# Reshaping a minibinder against a Roseobacter LprI-like protein

The target, a lysozyme inhibitor LprI-like N-terminal domain-containing protein from Roseobacter (possibly one domain of it): MDDRARLSSRIGAYCALILALCSPTSAQDLDCEDPVTQVEMTGCAGLAAEAADADLNAVWKDAIAVARARDATDQSTAPASEDILRGAQRSWIAFRDQACSAEATIARGGTMANQLFLTCLERLTLRRTEDLRLFAMTN

The starting binder, 87 residues long: MDEFEREAREAIRAAIREFRENGAPEDEGEFRRRVRAIRRDLERYREVYYGDDDDDDENFSKLSFLRSRIISRFIDLQSFVRRSRRS

Computed backbone of the complex, before any changes:
């Protein structure tokens, strides 16, 4: 069932320009205060997931710096805090993508499936960001 | 070849076969546009994966984002192909 269906081609700059200029409202043109069509709702969910990803990346840098500082003062032979944190993040990314793919199956085949995936991505990413922010706040 | 890239390319081939066999001909333009978007993201993924940038944290974040966006585009493509079936 894990069907990572995919497609081919770097077809034509003309088609890419048309997509960038003419077809669905770009992220900059979306009004996300009151989306009403499925295209708008899915596009706004994508923007929200992208914003959540940017927030995560900013907090990740703080969390890694904290882990490195702890390692710099640690004289033990235990695994480095940085390595443990990186391992946790890799596992969390894999979990997020799979959990949100599973959630999208609620609307399998429908136009809402992608919105469910993207909304799930945003929700889980915001939660992870808060957990990492708390990690980074400890002395 | 990275396993995600291999799976993505196989999924593209499967979608093309399904659309060729069952898709409505008037939907070919929209099908091709969706395929192009996925291929564009996959090419960017390959550029990051095989690139020489030594910032491993930034590269990990970019790859993670690109994987999730490619998954999102495949979910949209699968829904589109089901709606386009001639029957």
């Amino acid at each position: 069932m894990d069907d990572r269906a995919r497609l081919s081609s770097r077809i034509g700059a003309y088609c890419a320009l048309i997509l960038a200029l003419c077809s669905p409202t770009s992220a900059q043109d979306l009004d996300c205060e009151d989306p009403v069509t499925q295209v708008e709702m899915t596009g706004c969910a994508g923007l929200a997931a992208e914003a959540a990803d940017a927030d995560l990346n900013a907090v990740w840098k703080d969390a890694i710096a904290v882990a490195r500082a702890r390692d710099a003062t640690d004289q033990s032979t235990a695994p480095a805090s940085e390595d443990i944190l990186r391992g946790a993040q890799r596992s969390w990314i894999a979990f997020r993508d799979q959990a949100c793919s599973a959630e999208a199956t609620i609307a399998r085949g429908g136009t809402m499936a992608n919105q469910l995936f993207l909304t799930c991505l945003e929700r889980l990413t915001l939660r992870r960001t808060e957990d990492l922010r708390l990690f980074a706040m400890t002395n | 070849m990275d396993e995600f890239e291999r799976e993505a390319r196989e999924a593209i081939r499967a979608a093309i076969r399904e659309f060729r066999e069952n898709g409505a001909p008037e939907d070919e333009g929209e099908f091709r546009r969706r395929v192009r978007a996925i291929r564009r993201d996959l090419e960017r993924y390959r550029e990051v994966y095989y690139g020489d940038d030594d910032d491993d944290d930034e590269n990990f974040s970019k790859l993670s984002f690109l994987r999730s966006r490619i998954i999102s585009r495949f979910i949209d493509l699968q829904s589109f192909v089901r709606r386009s079936r001639r029957s």

The site ran along the target's helices, from E50 and N57 past R86, I93, R96 and D97 to N114 and F117, and took in the loop from R108 to T111. The starting binder met it with its third helix, offering charged, polar and hydrophobic side chains.

All structures and outcomes here were computed, not measured, with each effect judged by comparing predicted interfaces. Substitutions always refer to the binder, and each variant was built on and compared with the current lead, the best design up to that point.

## 1. S61A+S79A

We begin with two binder serines: S61 hydrogen-bonded to the target's N57, and S79 to the backbone of its G110. Changing both to alanine was predicted to boost binding, and this variant became the current lead.

A61 only grazed N57, while A79 rested against G110. The pose shifted, adding hydrogen bonds from binder D57 to target W60 and from the binder's S64 backbone to target R96, plus a salt bridge from binder R67 to target D97. These gains, perhaps helped by alanine's preference for helices, may have outweighed the lost bonds.

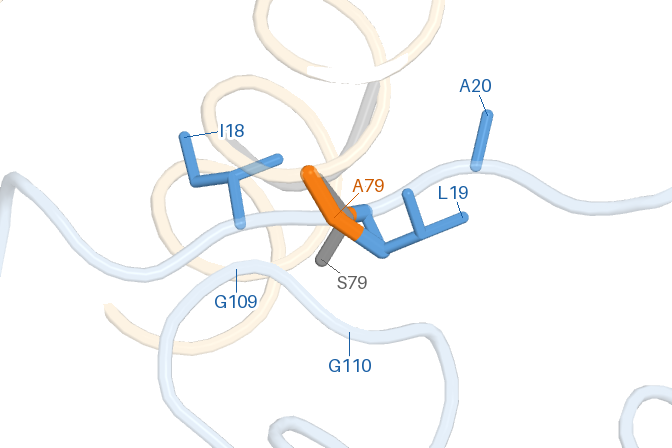
S79A near target G109 and G110, with the old side chain gray, the new one orange and target residues blue. Throughout, dashed lines are the polar contacts of just the one model drawn; the discussion ignores those that don't recur across predictions.

## 2. E7V+S64D

E7, in the first helix, had no steady target contact, whereas S64 sat against the target's I93 and hydrogen-bonded to its R96. The variant was predicted to bind far worse.

No reliable pose emerged. Aspartate might seem a natural partner for arginine, but burying its charge beside I93 could be costly.

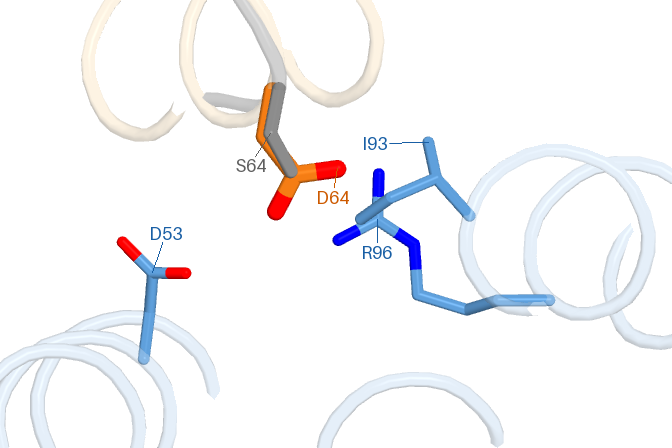
S64D with target D53, I93 and R96.

## 3. D57E+R73P+L77V

D57 bonded to the target's W60 and R86; R73 and L77 had no lasting partners across the interface. This trio was expected to be a much weaker binder.

In a shifted pose, E57 touched target I64 and formed salt bridges with R68 and R86, though the W60 hydrogen bond was gone. Positions 73 and 77 still made no steady contact. I suspect the proline, which tends to disrupt helices.

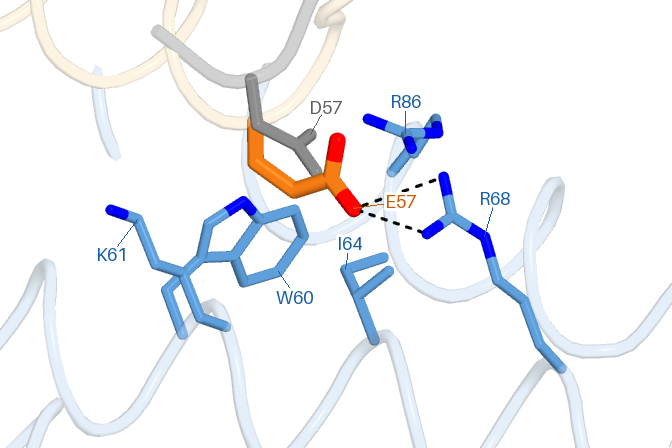
D57E with target W60, I64, R68 and R86.

## 4. Q78Y+A79Y

Q78 had no regular contact with the target, and A79 lay against its G110. Placing tyrosines at both was predicted to diminish binding sharply.

The complex could not be modelled with confidence. Two large rings may have crowded the target's loop.

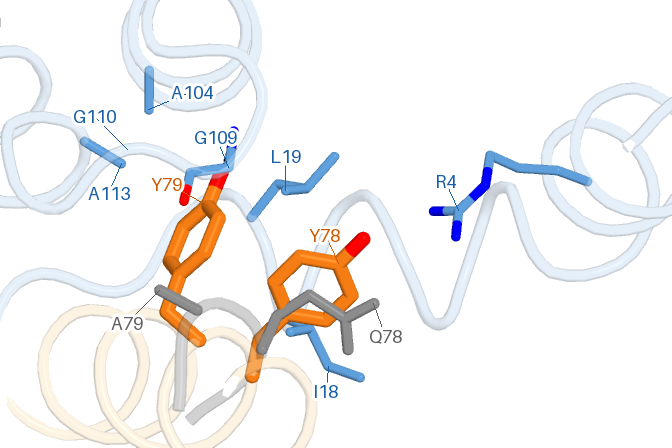
Q78Y and A79Y near target A104, G109, G110 and A113.

## 5. F65L+I71L+S72A

Here F65 leaned on the target's E50, I71 on its D97 and F117, and S72 touched F117 while hydrogen-bonding to N114. The prediction was for much worse binding.

No dependable pose remained to inspect. Mild as they looked, these substitutions removed a hydroxyl and reshaped two hydrophobic contacts, any of which could have mattered.

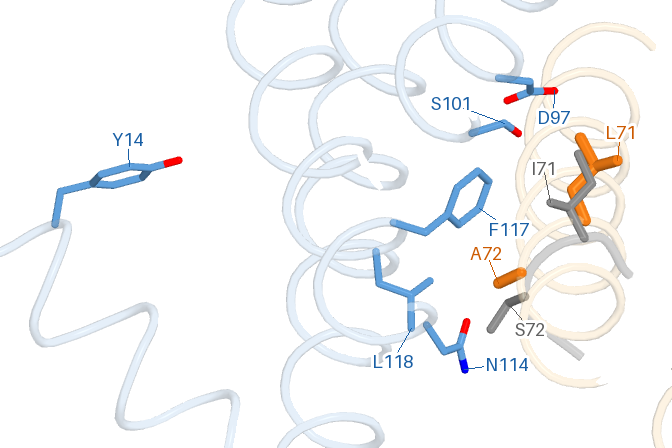
I71L and S72A with target D97, N114 and F117.

## 6. E3D+D76Y

E3 had no steady partner on the target, while D76 nestled against the target's N114 and hydrogen-bonded to it. A far weaker binder was expected from this pair.

Its placement was uncertain. Tyrosine probably could not reproduce the short polar contact of aspartate.

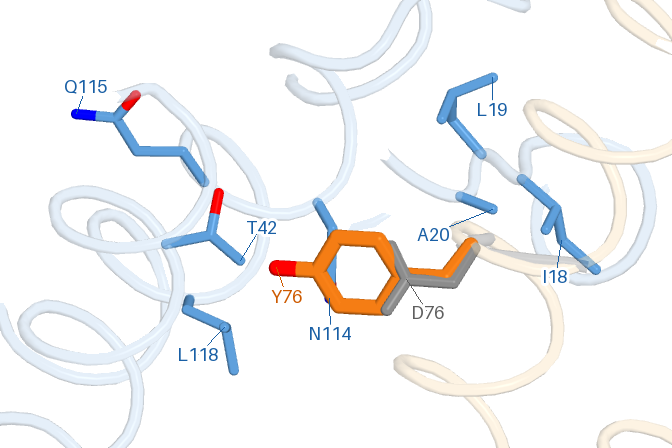
D76Y near target N114, Q115 and L118.

## 7. A61L+A79D

A61 just brushed the target's N57, and A79 sat on its G110. Replacing them was predicted to diminish binding.

L61 reached target N57 and W60, but D79 only skimmed G110 and T111. As the pose moved, binder D57 and E58 gained salt bridges with target R68 and K61, respectively. However, D57 lost its hydrogen bond to target W60, and binder D76 let go of target N114. The gains apparently did not cover those losses.

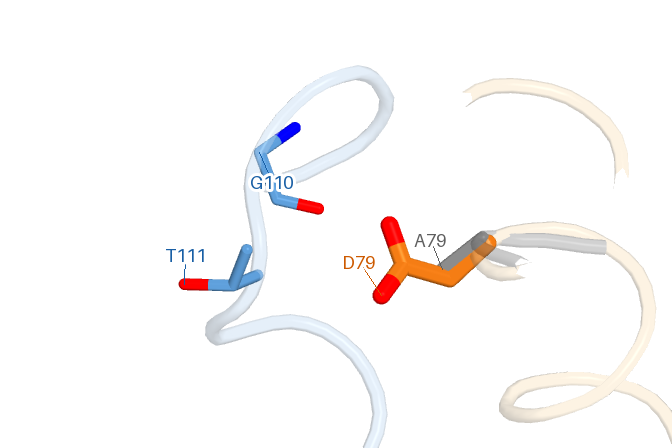
A79D beside target G110 and T111.

## 8. E3D+L77F

Neither E3 nor L77 consistently touched the target. The variant was predicted to bind about as well as the current lead, which was kept.

The pose shifted, but neither new residue found a partner. Since E3D was tolerated here, D76Y looks the likelier cause of the drop in variant 6.

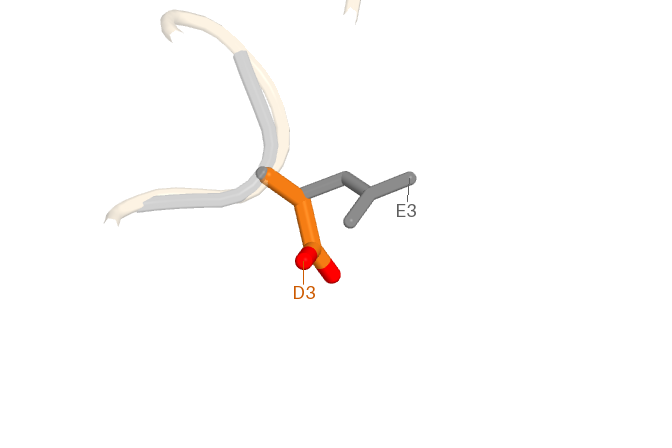
E3D, with no target residue close enough to draw.

## 9. E7Y+R34H+Q78M

These three positions, one in each binder helix, all lacked steady target contacts. Together, the substitutions were predicted to diminish binding greatly.

No convincing pose was found, and the contacts do not explain why.

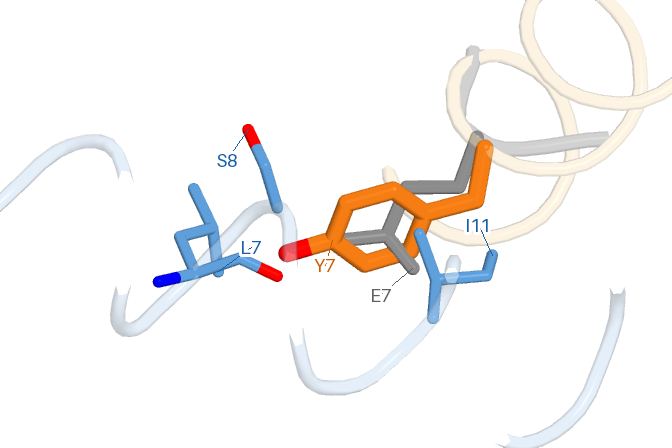
E7Y near target L7, S8 and I11.

## 10. F74Y+I75E+R82E

F74 made no regular target contact. I75 covered the target's A113, N114 and F117, while R82 touched its G109 and hydrogen-bonded to the R108 backbone. This variant was expected to be a far weaker binder.

It had no trustworthy pose. My main suspect is the charge at position 75, facing a largely hydrophobic patch, though the other substitutions may have contributed.

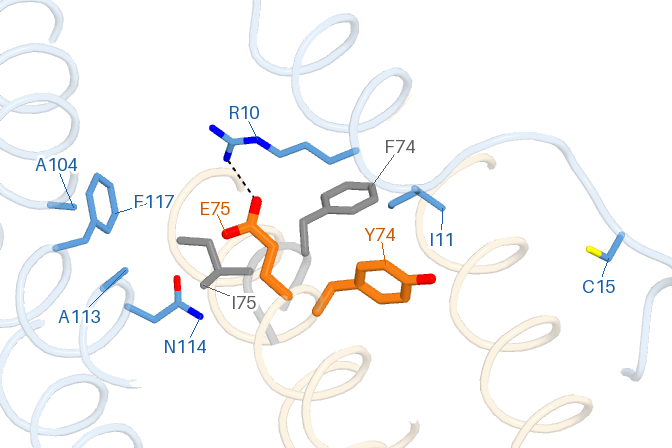
I75E and F74Y near target A104, A113, N114 and F117.

## 11. S64K+F65G

We return to S64, set against the target's I93 and R96, and F65, against its E50. Predicted binding was much worse.

The pose was unresolved. Lysine would bring bulk and positive charge beside R96, and glycine could loosen the helix.

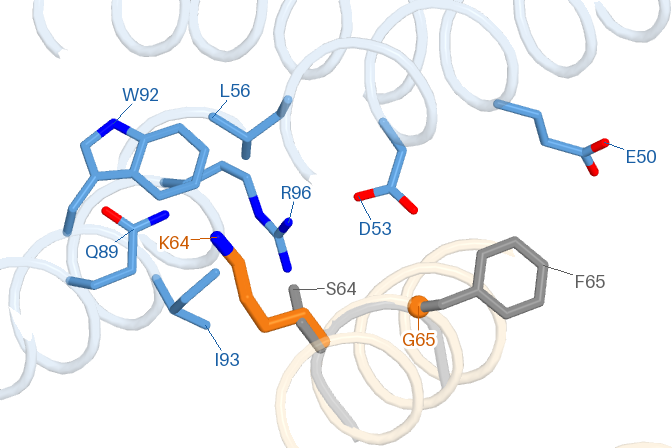
S64K and F65G with target E50, D53, I93 and R96.

## 12. E7D+A79E+R82A

E7 had no steady target contact, A79 touched the target's G110, and R82 held the loop at R108 and G109. Binding was predicted to be essentially unchanged, so the current lead stayed.

In the shifted pose, E79 lay against target T111 and binder D57 against target W60, while D7 and A82 had no steady partners. Evidently the arginine was dispensable in this combination, and position 79 could accept a longer side chain.

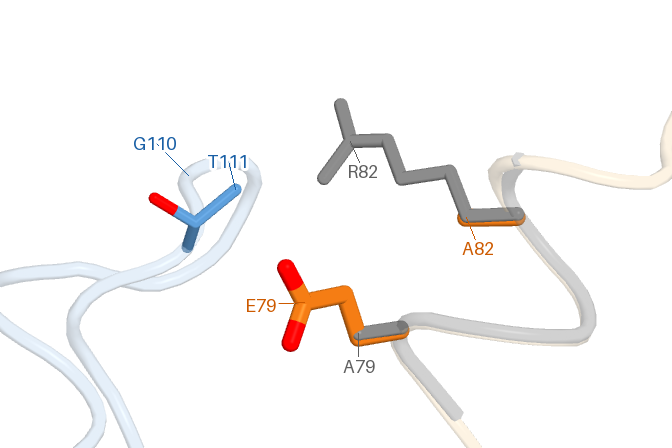
A79E and R82A with target G110 and T111.

## 13. F65K+S68D

F65 rested on the target's E50, and S68 lightly touched its R96, D97, F117 and L121. The pair was predicted to bind far worse.

No pose could be assigned confidently. Aspartate at 68 would sit near both the acidic D97 and hydrophobic side chains, plausibly a poor home for it.

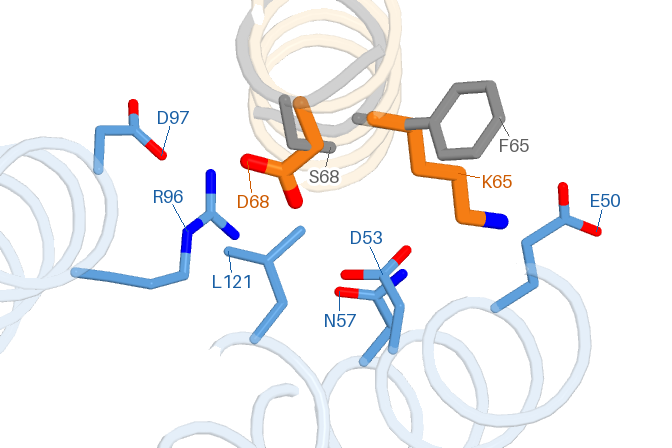
F65K and S68D with target E50, D53, R96, D97 and L121.

## 14. F60M+R82N

F60 lay across the target's Q89, R90 and I93, and R82 bonded to its R108 backbone and touched G109. This variant was expected to be a stronger binder and took over as the current lead.

With a shift in pose, M60 contacted target W60, Q89 and I93, and N82 hydrogen-bonded to the G109 backbone. Binder D57 and R67 also settled against target W60 and D97, respectively. Flexible methionine may have fitted better, and asparagine may have held the loop without putting a positive charge near R108. Their contributions could not be separated.

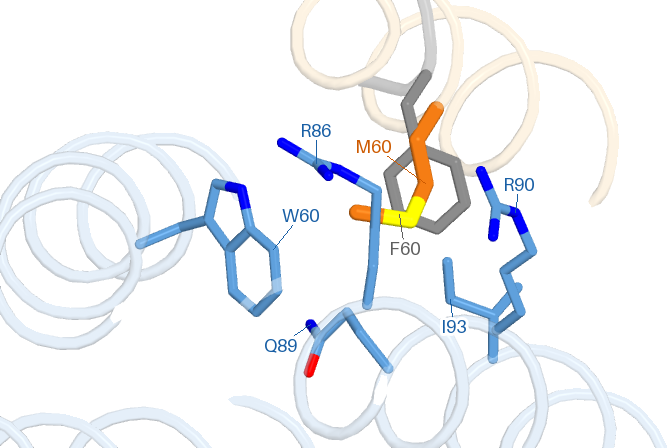
F60M with target W60, Q89, R90 and I93.

## 15. F65R+S68A+I75F

By now F65 only grazed the target's E50 and D53. S68 still brushed target R96, D97, F117 and L121, and I75 covered A113, N114 and F117. The three substitutions were predicted to boost binding, and all were carried forward.

The pose shifted again. R65 formed a salt bridge with target D53, A68 kept only light contacts, and F75 extended its reach to target S101 and A104. A complementary charge and a better-filled patch both offer explanations, although neither was tested alone.

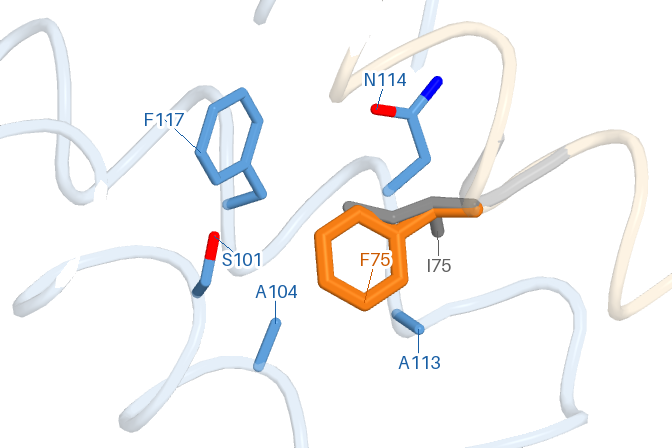
I75F with target S101, A104, A113, N114 and F117.

## 16. D56N+F75K

D56 was at the fringe of the target's R86 and R90, while F75 spanned the patch from S101 to F117. The resulting design was predicted to bind much worse.

It lacked a reliable pose. As with glutamate earlier, a charge at 75 probably suited this surface poorly.

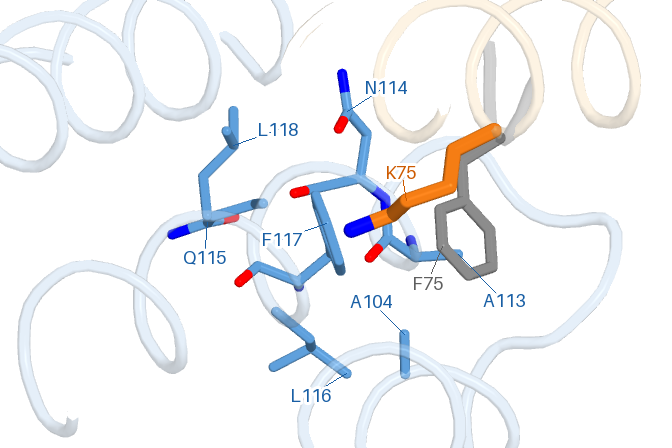
F75K near target A104, A113, N114 and F117.

## 17. D56E+S64P+F75K

The same two positions changed here, along with S64, the partner of target I93 and R96. Again, a far weaker binder was expected.

The pose was indeterminate. Besides the suspect lysine, proline removed a hydroxyl and may have distorted the binding helix.

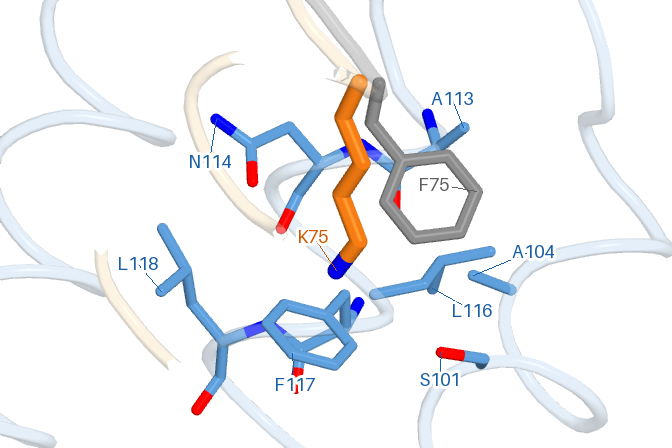
F75K with target S101, A104, A113 and F117.

## 18. D76S+A79I

D76 hydrogen-bonded to the target's N114, and A79 touched its G110 and T111. These substitutions were predicted to diminish binding severely.

I79 kept both loop contacts, but S76 had no steady partner, and binder M60 slipped off target R90 as the pose moved. Losing the N114 bond is a likely cause, though isoleucine's bulk may share the blame.

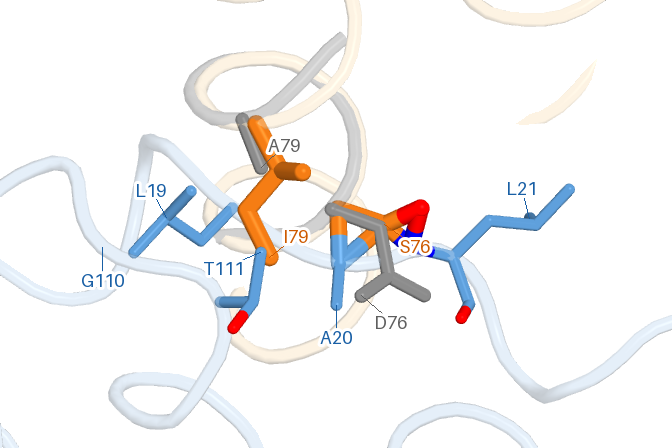
D76S and A79I near target G110 and T111.

## What the predictions favor

The best design overall was variant 15, carrying F60M+S61A+F65R+S68A+I75F+S79A+R82N. It had a confidently modelled interface and was predicted to bind far better than the starting design.

Its sequence: MDEFEREAREAIRAAIREFRENGAPEDEGEFRRRVRAIRRDLERYREVYYGDDDDDDENMAKLSRLRARIISRFFDLQAFVNRSRRS

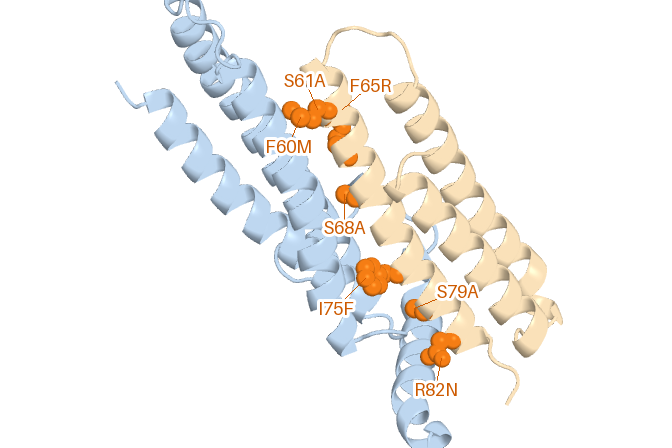
The final complex, with the target pale blue, the binder pale orange and the changed side chains as orange spheres.

So what does this target want? The predictions favor an intact helix with hydrophobic side chains at its main packing sites: binder M60 by target W60 and I93, I71 on F117, and F75 across A104, A113 and F117. Around these they favor complementary charges, with binder D57 facing target R68 and R86, R65 facing D53, and R67 facing D97.

Short polar side chains completed the modelled interface: binder S64 bonded to target R96, S72 and D76 to N114, and N82 to the G109 backbone. Alanine served at binder positions 61, 68 and 79, although 79 also tolerated glutamate in one combination.

The predictions argue against charges at binder position 75, aspartate at 68, replacing S64 or D76, and proline within the binding helix. Because substitutions always came in groups, each preference remains an inference.